A binder for the DUF2147 domain-containing protein from Aquiflexum faces a mixed surface, where aromatic and aliphatic side chains lie among charged and polar groups on strands, loops and a short helix. Covering such a site means displacing water from both kinds of group. All structures and binding outcomes here are computed, and none comes from experiment.

Target sequence: MKTLTMISIFLLSSISLKAQESILGHWNTGQENTVIEIKETDGKMEGRIISSDHPKAPLGKLILKELRREENLLKGKLYSPKFDKWFDASFSQQSNDCEVTIKVGWVERKVNWTKLQ

Starting minibinder, 80 residues: ENYLFGHMSDEEFERFYERQIRRVREEDREYMEGLYEDIMERIRERRAEGDSEELRREIRELKESAGILLNIYADGNLFQ

Folding the sequences together gives this model.
Amino acid sequence: MKTLTMISIFLLSSISLKAQESILGHWNTGQENTVIEIKETDGKMEGRIISSDHPKAPLGKLILKELRREENLLKGKLYSPKFDKWFDASFSQQSNDCEVTIKVGWVERKVNWTKLQ
Amino acid sequence: ENYLFGHMSDEEFERFYERQIRRVREEDREYMEGLYEDIMERIRERRAEGDSEELRREIRELKESAGILLNIYADGNLFQ
Repeated sequence: MKTLTMISIFLLSSISLKAQESILGHWNTGQENTVIEIKETDGKMEGRIISSDHPKAPLGKLILKELRREENLLKGKLYSPKFDKWFDASFSQQSNDCEVTIKVGWVERKVNWTKLQ
Repeated sequence: ENYLFGHMSDEEFERFYERQIRRVREEDREYMEGLYEDIMERIRERRAEGDSEELRREIRELKESAGILLNIYADGNLFQ
């Protein structure tokens, strides 16, 4: 079991790549049950709001664009309807959790999204 | 109005900060207080350099970024 450290490192790398490749699907943002669908259309991965408990949520609004993989990290742009602004963002998925890092000026803010079945 | 943070006076921004910091989760509060102090120091440095359009723009950008961060940490919401 102790000799599995080197094997675990390789397995962890493989799991990370698979987790990033499975970013497609439905994600609950944890913010008023706002759900984002990430899907690939015409070779582009994009995300849109598909449901929310907020009555004025802009359903169908494009909020993730320019998604691309850079090694073990997915990067792109995240739109905030609240601020009417696009932010640079990165996505680090582990299983059904995704740590979303949003860049505001020179500071980073991290939030967690949860994948829905 | 709340989303034009860069155009707030220093006094308006400080009162906004005082309101928002009380709504930030306790585990994040020390971080946000430190960030606010750093941003205000940067603003003071810019004001001490003089008064030009470039310096005024830099101050607006500092307040804009700080205001957005304070709002996110206080409300935790990007979508509403």

Each design is made from, and compared with, the reference, meaning the best design so far. Swaps are always in the binder, and target residues are identified as such.

Q80F, at the binder's C terminus, gives a better predicted binder and becomes the reference. Glutamine touches only target H54, whereas phenylalanine also reaches target T34, A57 and P58. The ring probably buries nonpolar surface that the amide leaves open, although contacts elsewhere also rearrange.

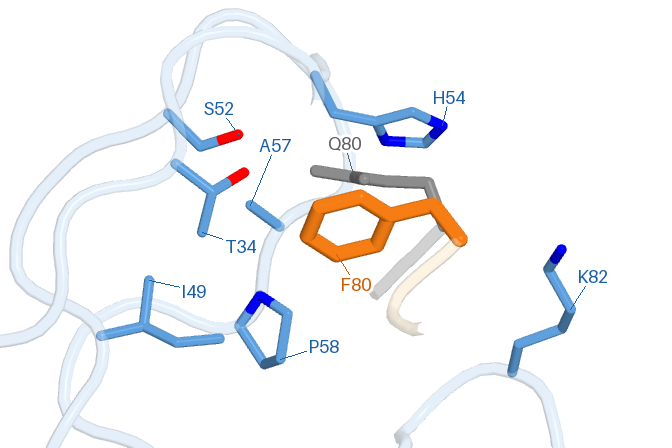
Q80F (old side chain gray, new orange) with target residues in blue, including T34, H54, A57 and P58. Each close-up shows one of several predicted models, with close polar atoms joined by dashes; the discussion ignores those that don't recur across predictions.

F5I, in the N-terminal loop, makes a poorer predicted binder. Phenylalanine rests against target F83, but isoleucine finds no lasting partner, and the hydrogen bond from binder N71 to target K82 disappears. The shorter, branched side chain may lack the necessary reach.

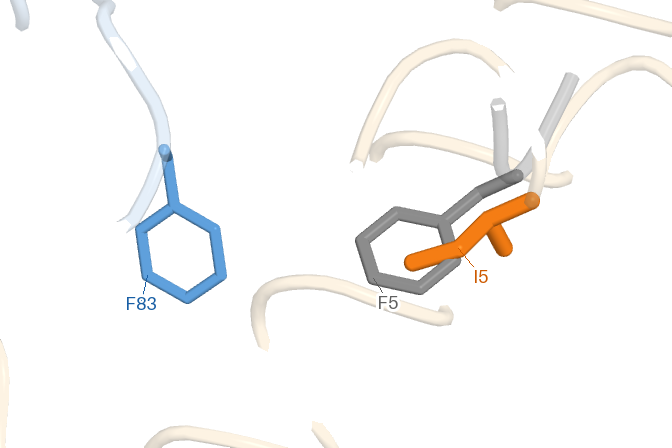
F5I beside target F83.

With E64R in helix 3, the design is a poorer predicted binder. Glutamate forms a salt bridge with target K85, while arginine makes no steady contact. Reversing the charge plausibly turns an attraction into a repulsion.

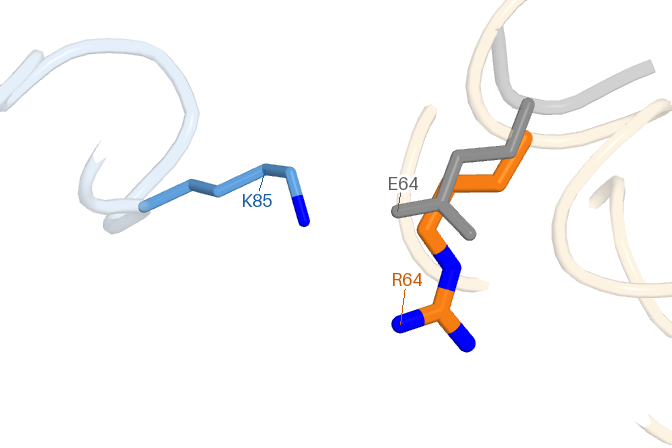
E64R beside target K85.

S65W+I72Y+L78H, spanning helix 3 and the C-terminal loop, yields a poorer predicted binder, and the pose shifts. Tryptophan adds target F87, V104 and G105 to serine's contact with target W106, while tyrosine keeps target R109 but loses F83. Histidine gives up leucine's packing against target L78, S80 and I102, lying instead by target Q31 and K82. No single swap can be assigned the blame.

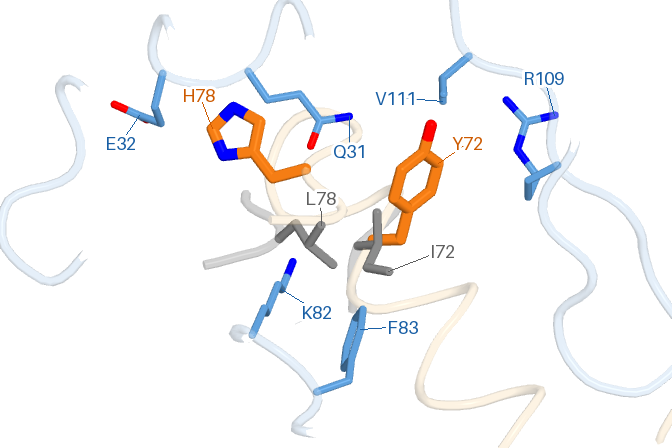
L78H and I72Y, with the old binder laid onto the new pose, near target Q31, K82, F83 and R109.

The design carrying N77P in the C-terminal loop is a poorer predicted binder. Asparagine has a hydrogen bond to target E32 and a backbone hydrogen bond to target K82; proline makes neither and leans on target Q31. Binder D75 also loses its salt bridge to target K82, perhaps because proline's rigid ring redirects the loop.

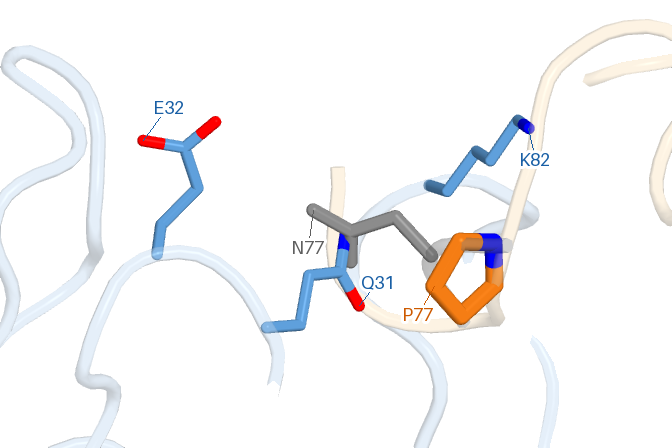
N77P with target Q31, E32 and K82.

F79W, in the same loop, produces a poorer predicted binder. Tryptophan preserves phenylalanine's contacts with target T29, Q31, L78, P81 and K82, reaches target I63 and W113, and hydrogen-bonds to target T29. These contacts do not explain the decline, and F79 stays.

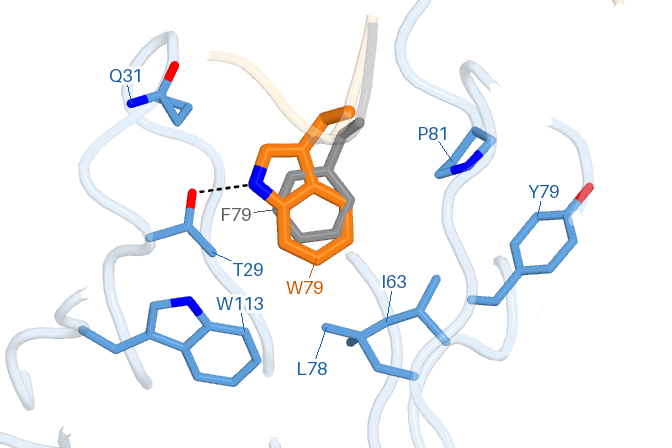
F79W among target T29, Q31, I63, L78, P81 and W113.

N71K in helix 3 results in a better predicted binder and is carried forward. Lysine forgoes asparagine's hydrogen bond to target K82 but still lies against target F83, which its longer hydrocarbon stem may suit. The benefit could also be indirect, as binder Y3 now meets target K82 and F83, and binder L78 reaches target F87.

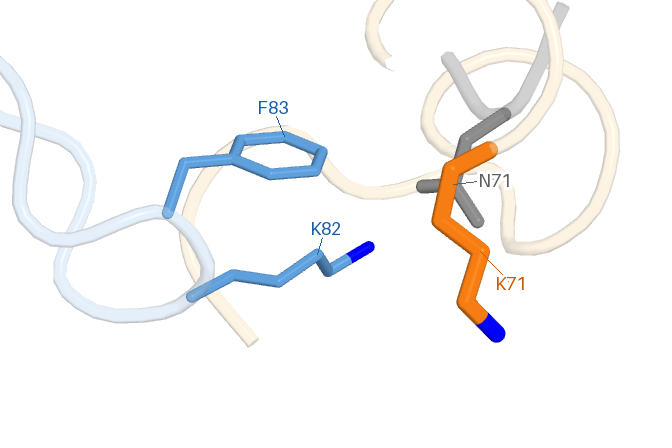
N71K beside target K82 and F83.

With L78F in the C-terminal loop, the design is a better predicted binder and replaces the reference. Phenylalanine retains leucine's backbone hydrogen bonds to target Q31 and S80 and its packing against target L78, S80, F87 and I102, and adds target Y79. The ring appears to fill this largely hydrophobic patch more fully without disturbing the backbone bonds.

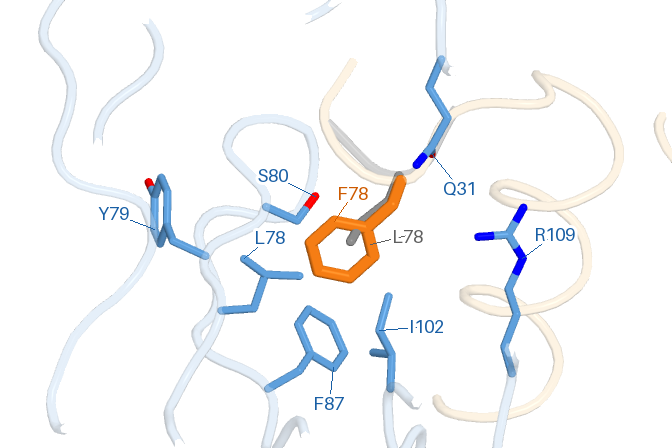
L78F among target Q31, L78, Y79, S80, F87 and I102.

L4F, in the N-terminal loop, gives a comparable predicted binder, so the reference stands. Leucine and phenylalanine both touch only target F83, and the larger ring finds no further partner.

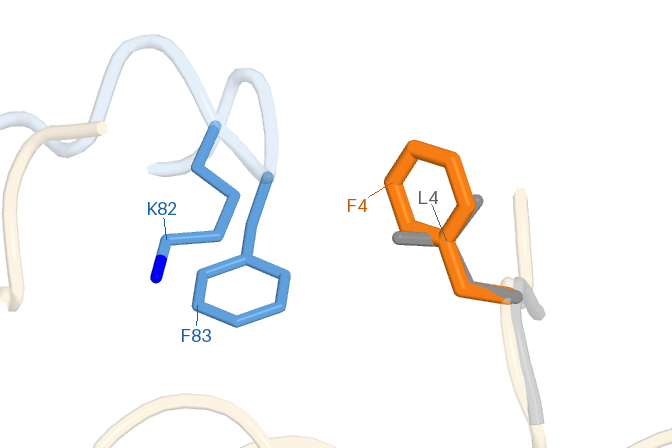
L4F near target K82 and F83.

K71L in helix 3 makes neither a better nor a poorer predicted binder, and lysine is kept. Leucine stays against target F83 but loses contact with target K82. Its parity with lysine suggests that aliphatic surface matters more here than positive charge.

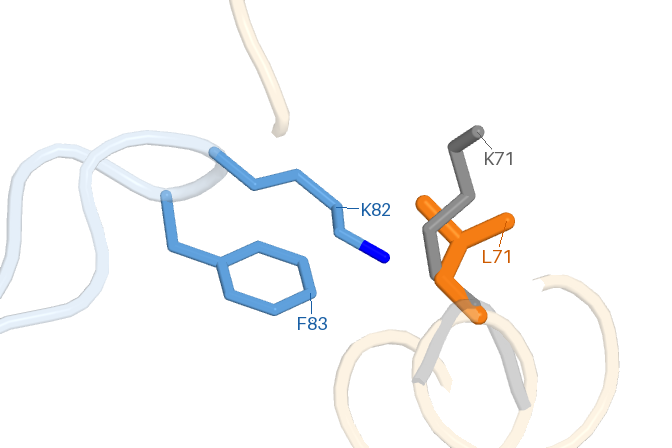
K71L beside target K82 and F83.

The Y73E design, altered late in helix 3, is an equivalent predicted binder and is not adopted. Tyrosine's packing against target R109 gives way to a salt bridge with that arginine. The ion pair may only repay the lost packing and the cost of stripping water from the charges.

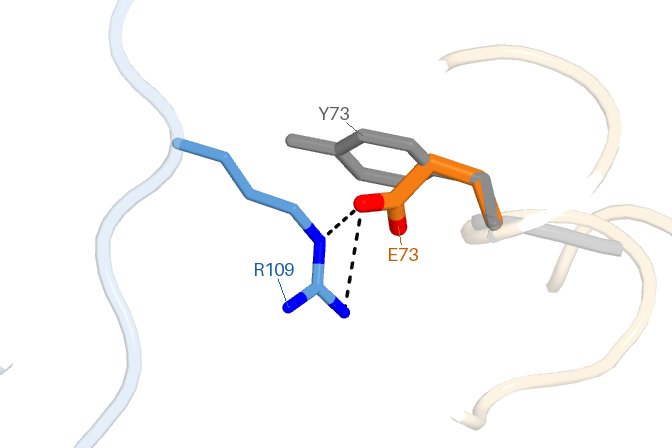
Y73E beside target R109.

L4A leaves predicted binding about level, and the reference keeps leucine. Alanine loses this loop position's contact with target F83, which implies that the contact contributes little.

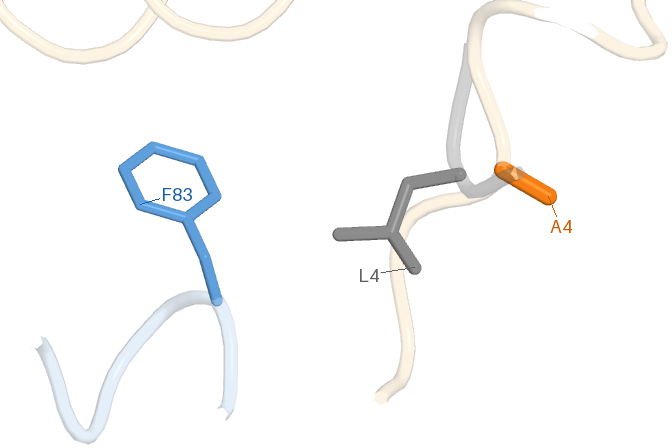
L4A near target F83.

L69I in helix 3 yields a similar predicted binder and is set aside. Both isomers sit against target V104 and V107, a nonpolar pair that seems indifferent to where the side chain branches.

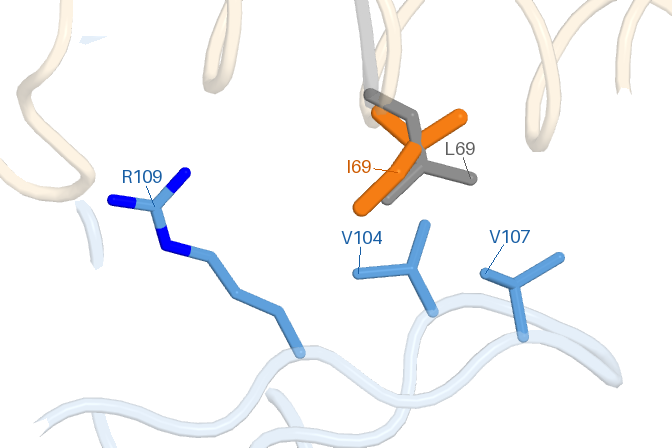
L69I with target V104, V107 and R109.

Y3L+I39V+Y73I, spread across the N-terminal loop and helices 2 and 3, gives a better predicted binder, and all three swaps enter the reference. Position 3 has no steady target contact before or after, and valine at 39 meets target W106 as isoleucine does. Isoleucine at 73 only grazes target R109, against which tyrosine packs, and binder I72 loses that arginine too. A new hydrogen bond from binder D38 to target W106 may help, but the gain cannot be traced to one swap.

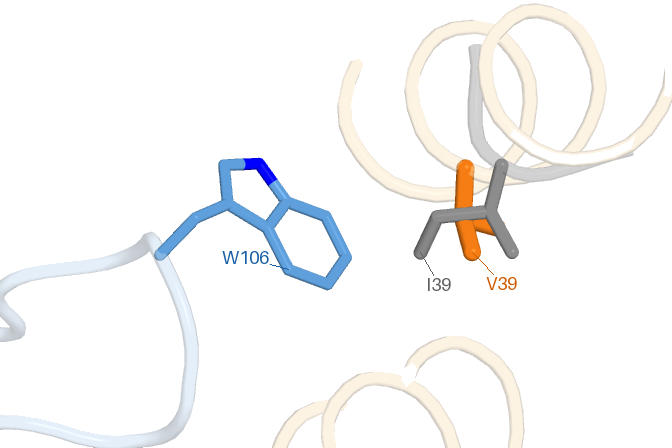
I39V beside target W106.

With E64D in helix 3, the design is a comparable predicted binder, and glutamate remains. Neither acid holds a steady target contact in this background. Taken with E64R, this suggests that charge matters more than side-chain length near target K85.

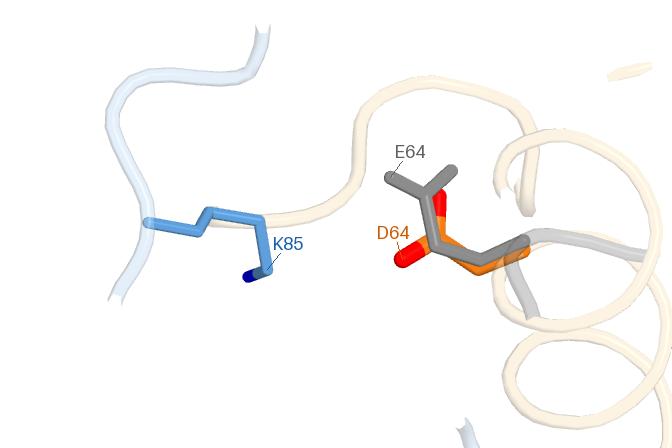
E64D near target K85.

R42V in helix 2 makes a poorer predicted binder. Arginine lies against target W106, which valine scarcely reaches, and binder D38, V39 and S65 all lose their contacts with that tryptophan. Arginine's long chain and flat cationic head suit an indole ring and may hold this cluster together. Binder R25 also comes close to target R109, a potentially repulsive pairing.

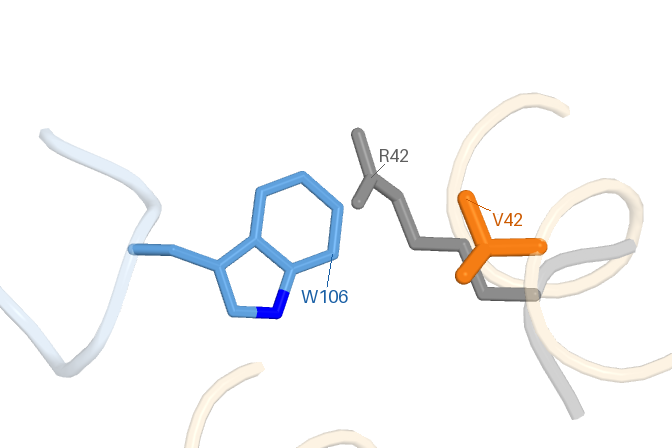
R42V beside target W106.

The design bearing F80E at the C terminus is a far poorer predicted binder. Phenylalanine spans target T34, I49, H54, A57, P58 and P81, whereas glutamate keeps only H54, with an added backbone hydrogen bond. A carboxylate is costly to bury on mostly nonpolar surface, so this result, like the comparison with glutamine, points to hydrophobic burial as the role of position 80.

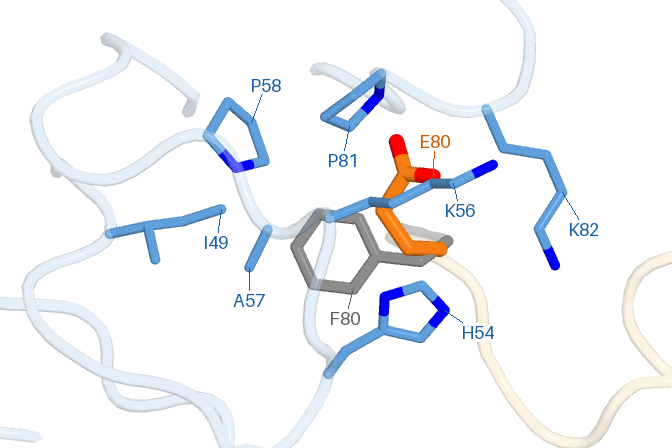
F80E with target I49, H54, A57, P58 and P81.

F78D, in the same loop, produces a poorer predicted binder. Aspartate abandons the ring's contacts with target L78, Y79, S80, F87 and I102 and settles by target Q31 and K82, much as histidine does in the earlier triple swap. Binder N77 loses its hydrogen bonds as well. A small, charged side chain probably cannot anchor the loop on this patch.

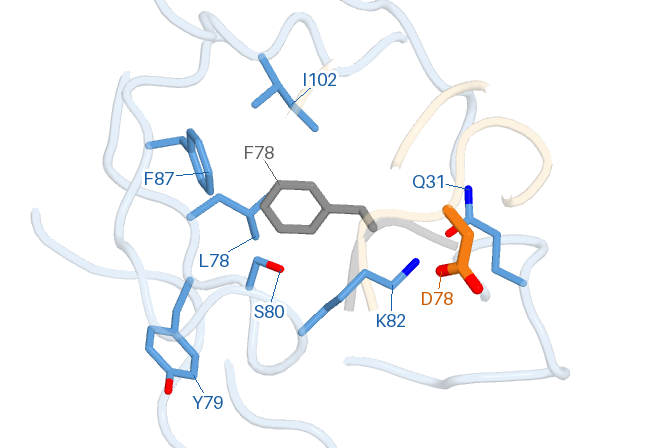
F78D with target Q31, L78, Y79, S80, K82, F87 and I102.

L4R, in the N-terminal loop, gives an equivalent predicted binder and is not retained. Arginine drops leucine's contact with target F83 and forms no steady replacement. As with phenylalanine and alanine, the position appears tolerant.

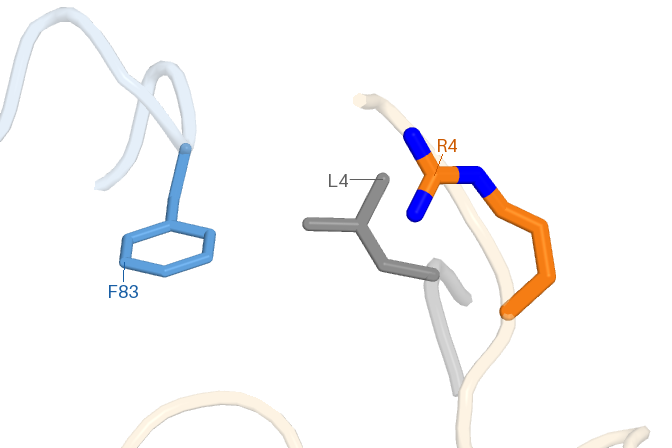
L4R near target F83.

The best design overall is Y3L+I39V+N71K+Y73I+L78F+Q80F, a far better predicted binder than the starting sequence, with a confidently modelled interface.

Final sequence: ENLLFGHMSDEEFERFYERQIRRVREEDREYMEGLYEDVMERIRERRAEGDSEELRREIRELKESAGILLKIIADGNFFF

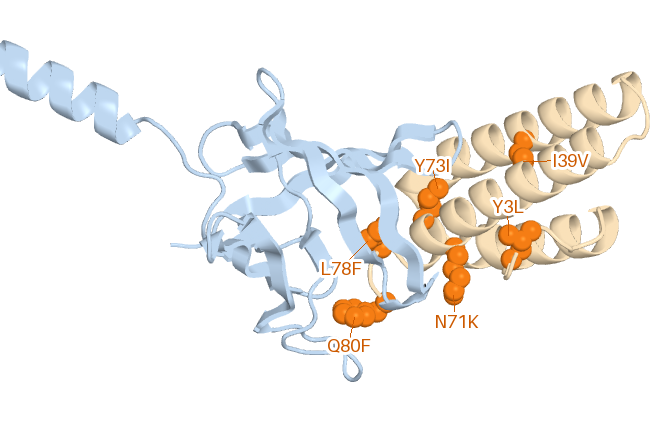
The final complex, with the target pale blue, the binder pale orange and side chains that differ from the start as orange spheres.

The predictions favor a binder whose C-terminal loop presents three phenylalanines: F78 against target L78, Y79, F87 and I102, F79 against target T29, Q31 and P81, and F80 across the patch around target I49, H54 and P58. Polar contacts accompany these rings, with binder N77 hydrogen-bonded to target E32 and K82 and binder D75 paired with target K82. Acidic residues at 78 or 80, tryptophan at 79 and proline at 77 are disfavored.

Elsewhere, the predictions favor keeping two target aromatics covered. Target W106 is surrounded by helices 2 and 3, where arginine at binder position 42 does better than valine. Target F83 is met by binder I68 and I72, with phenylalanine preferred over isoleucine at 5 and lysine or leucine suitable at 71. Either leucine or isoleucine serves at 69, an acid is preferable to arginine at 64, and positions 4 and 73 accept varied chemistry. An added hydrogen bond or salt bridge does not by itself ensure better predicted binding, especially when it comes at the expense of nonpolar packing.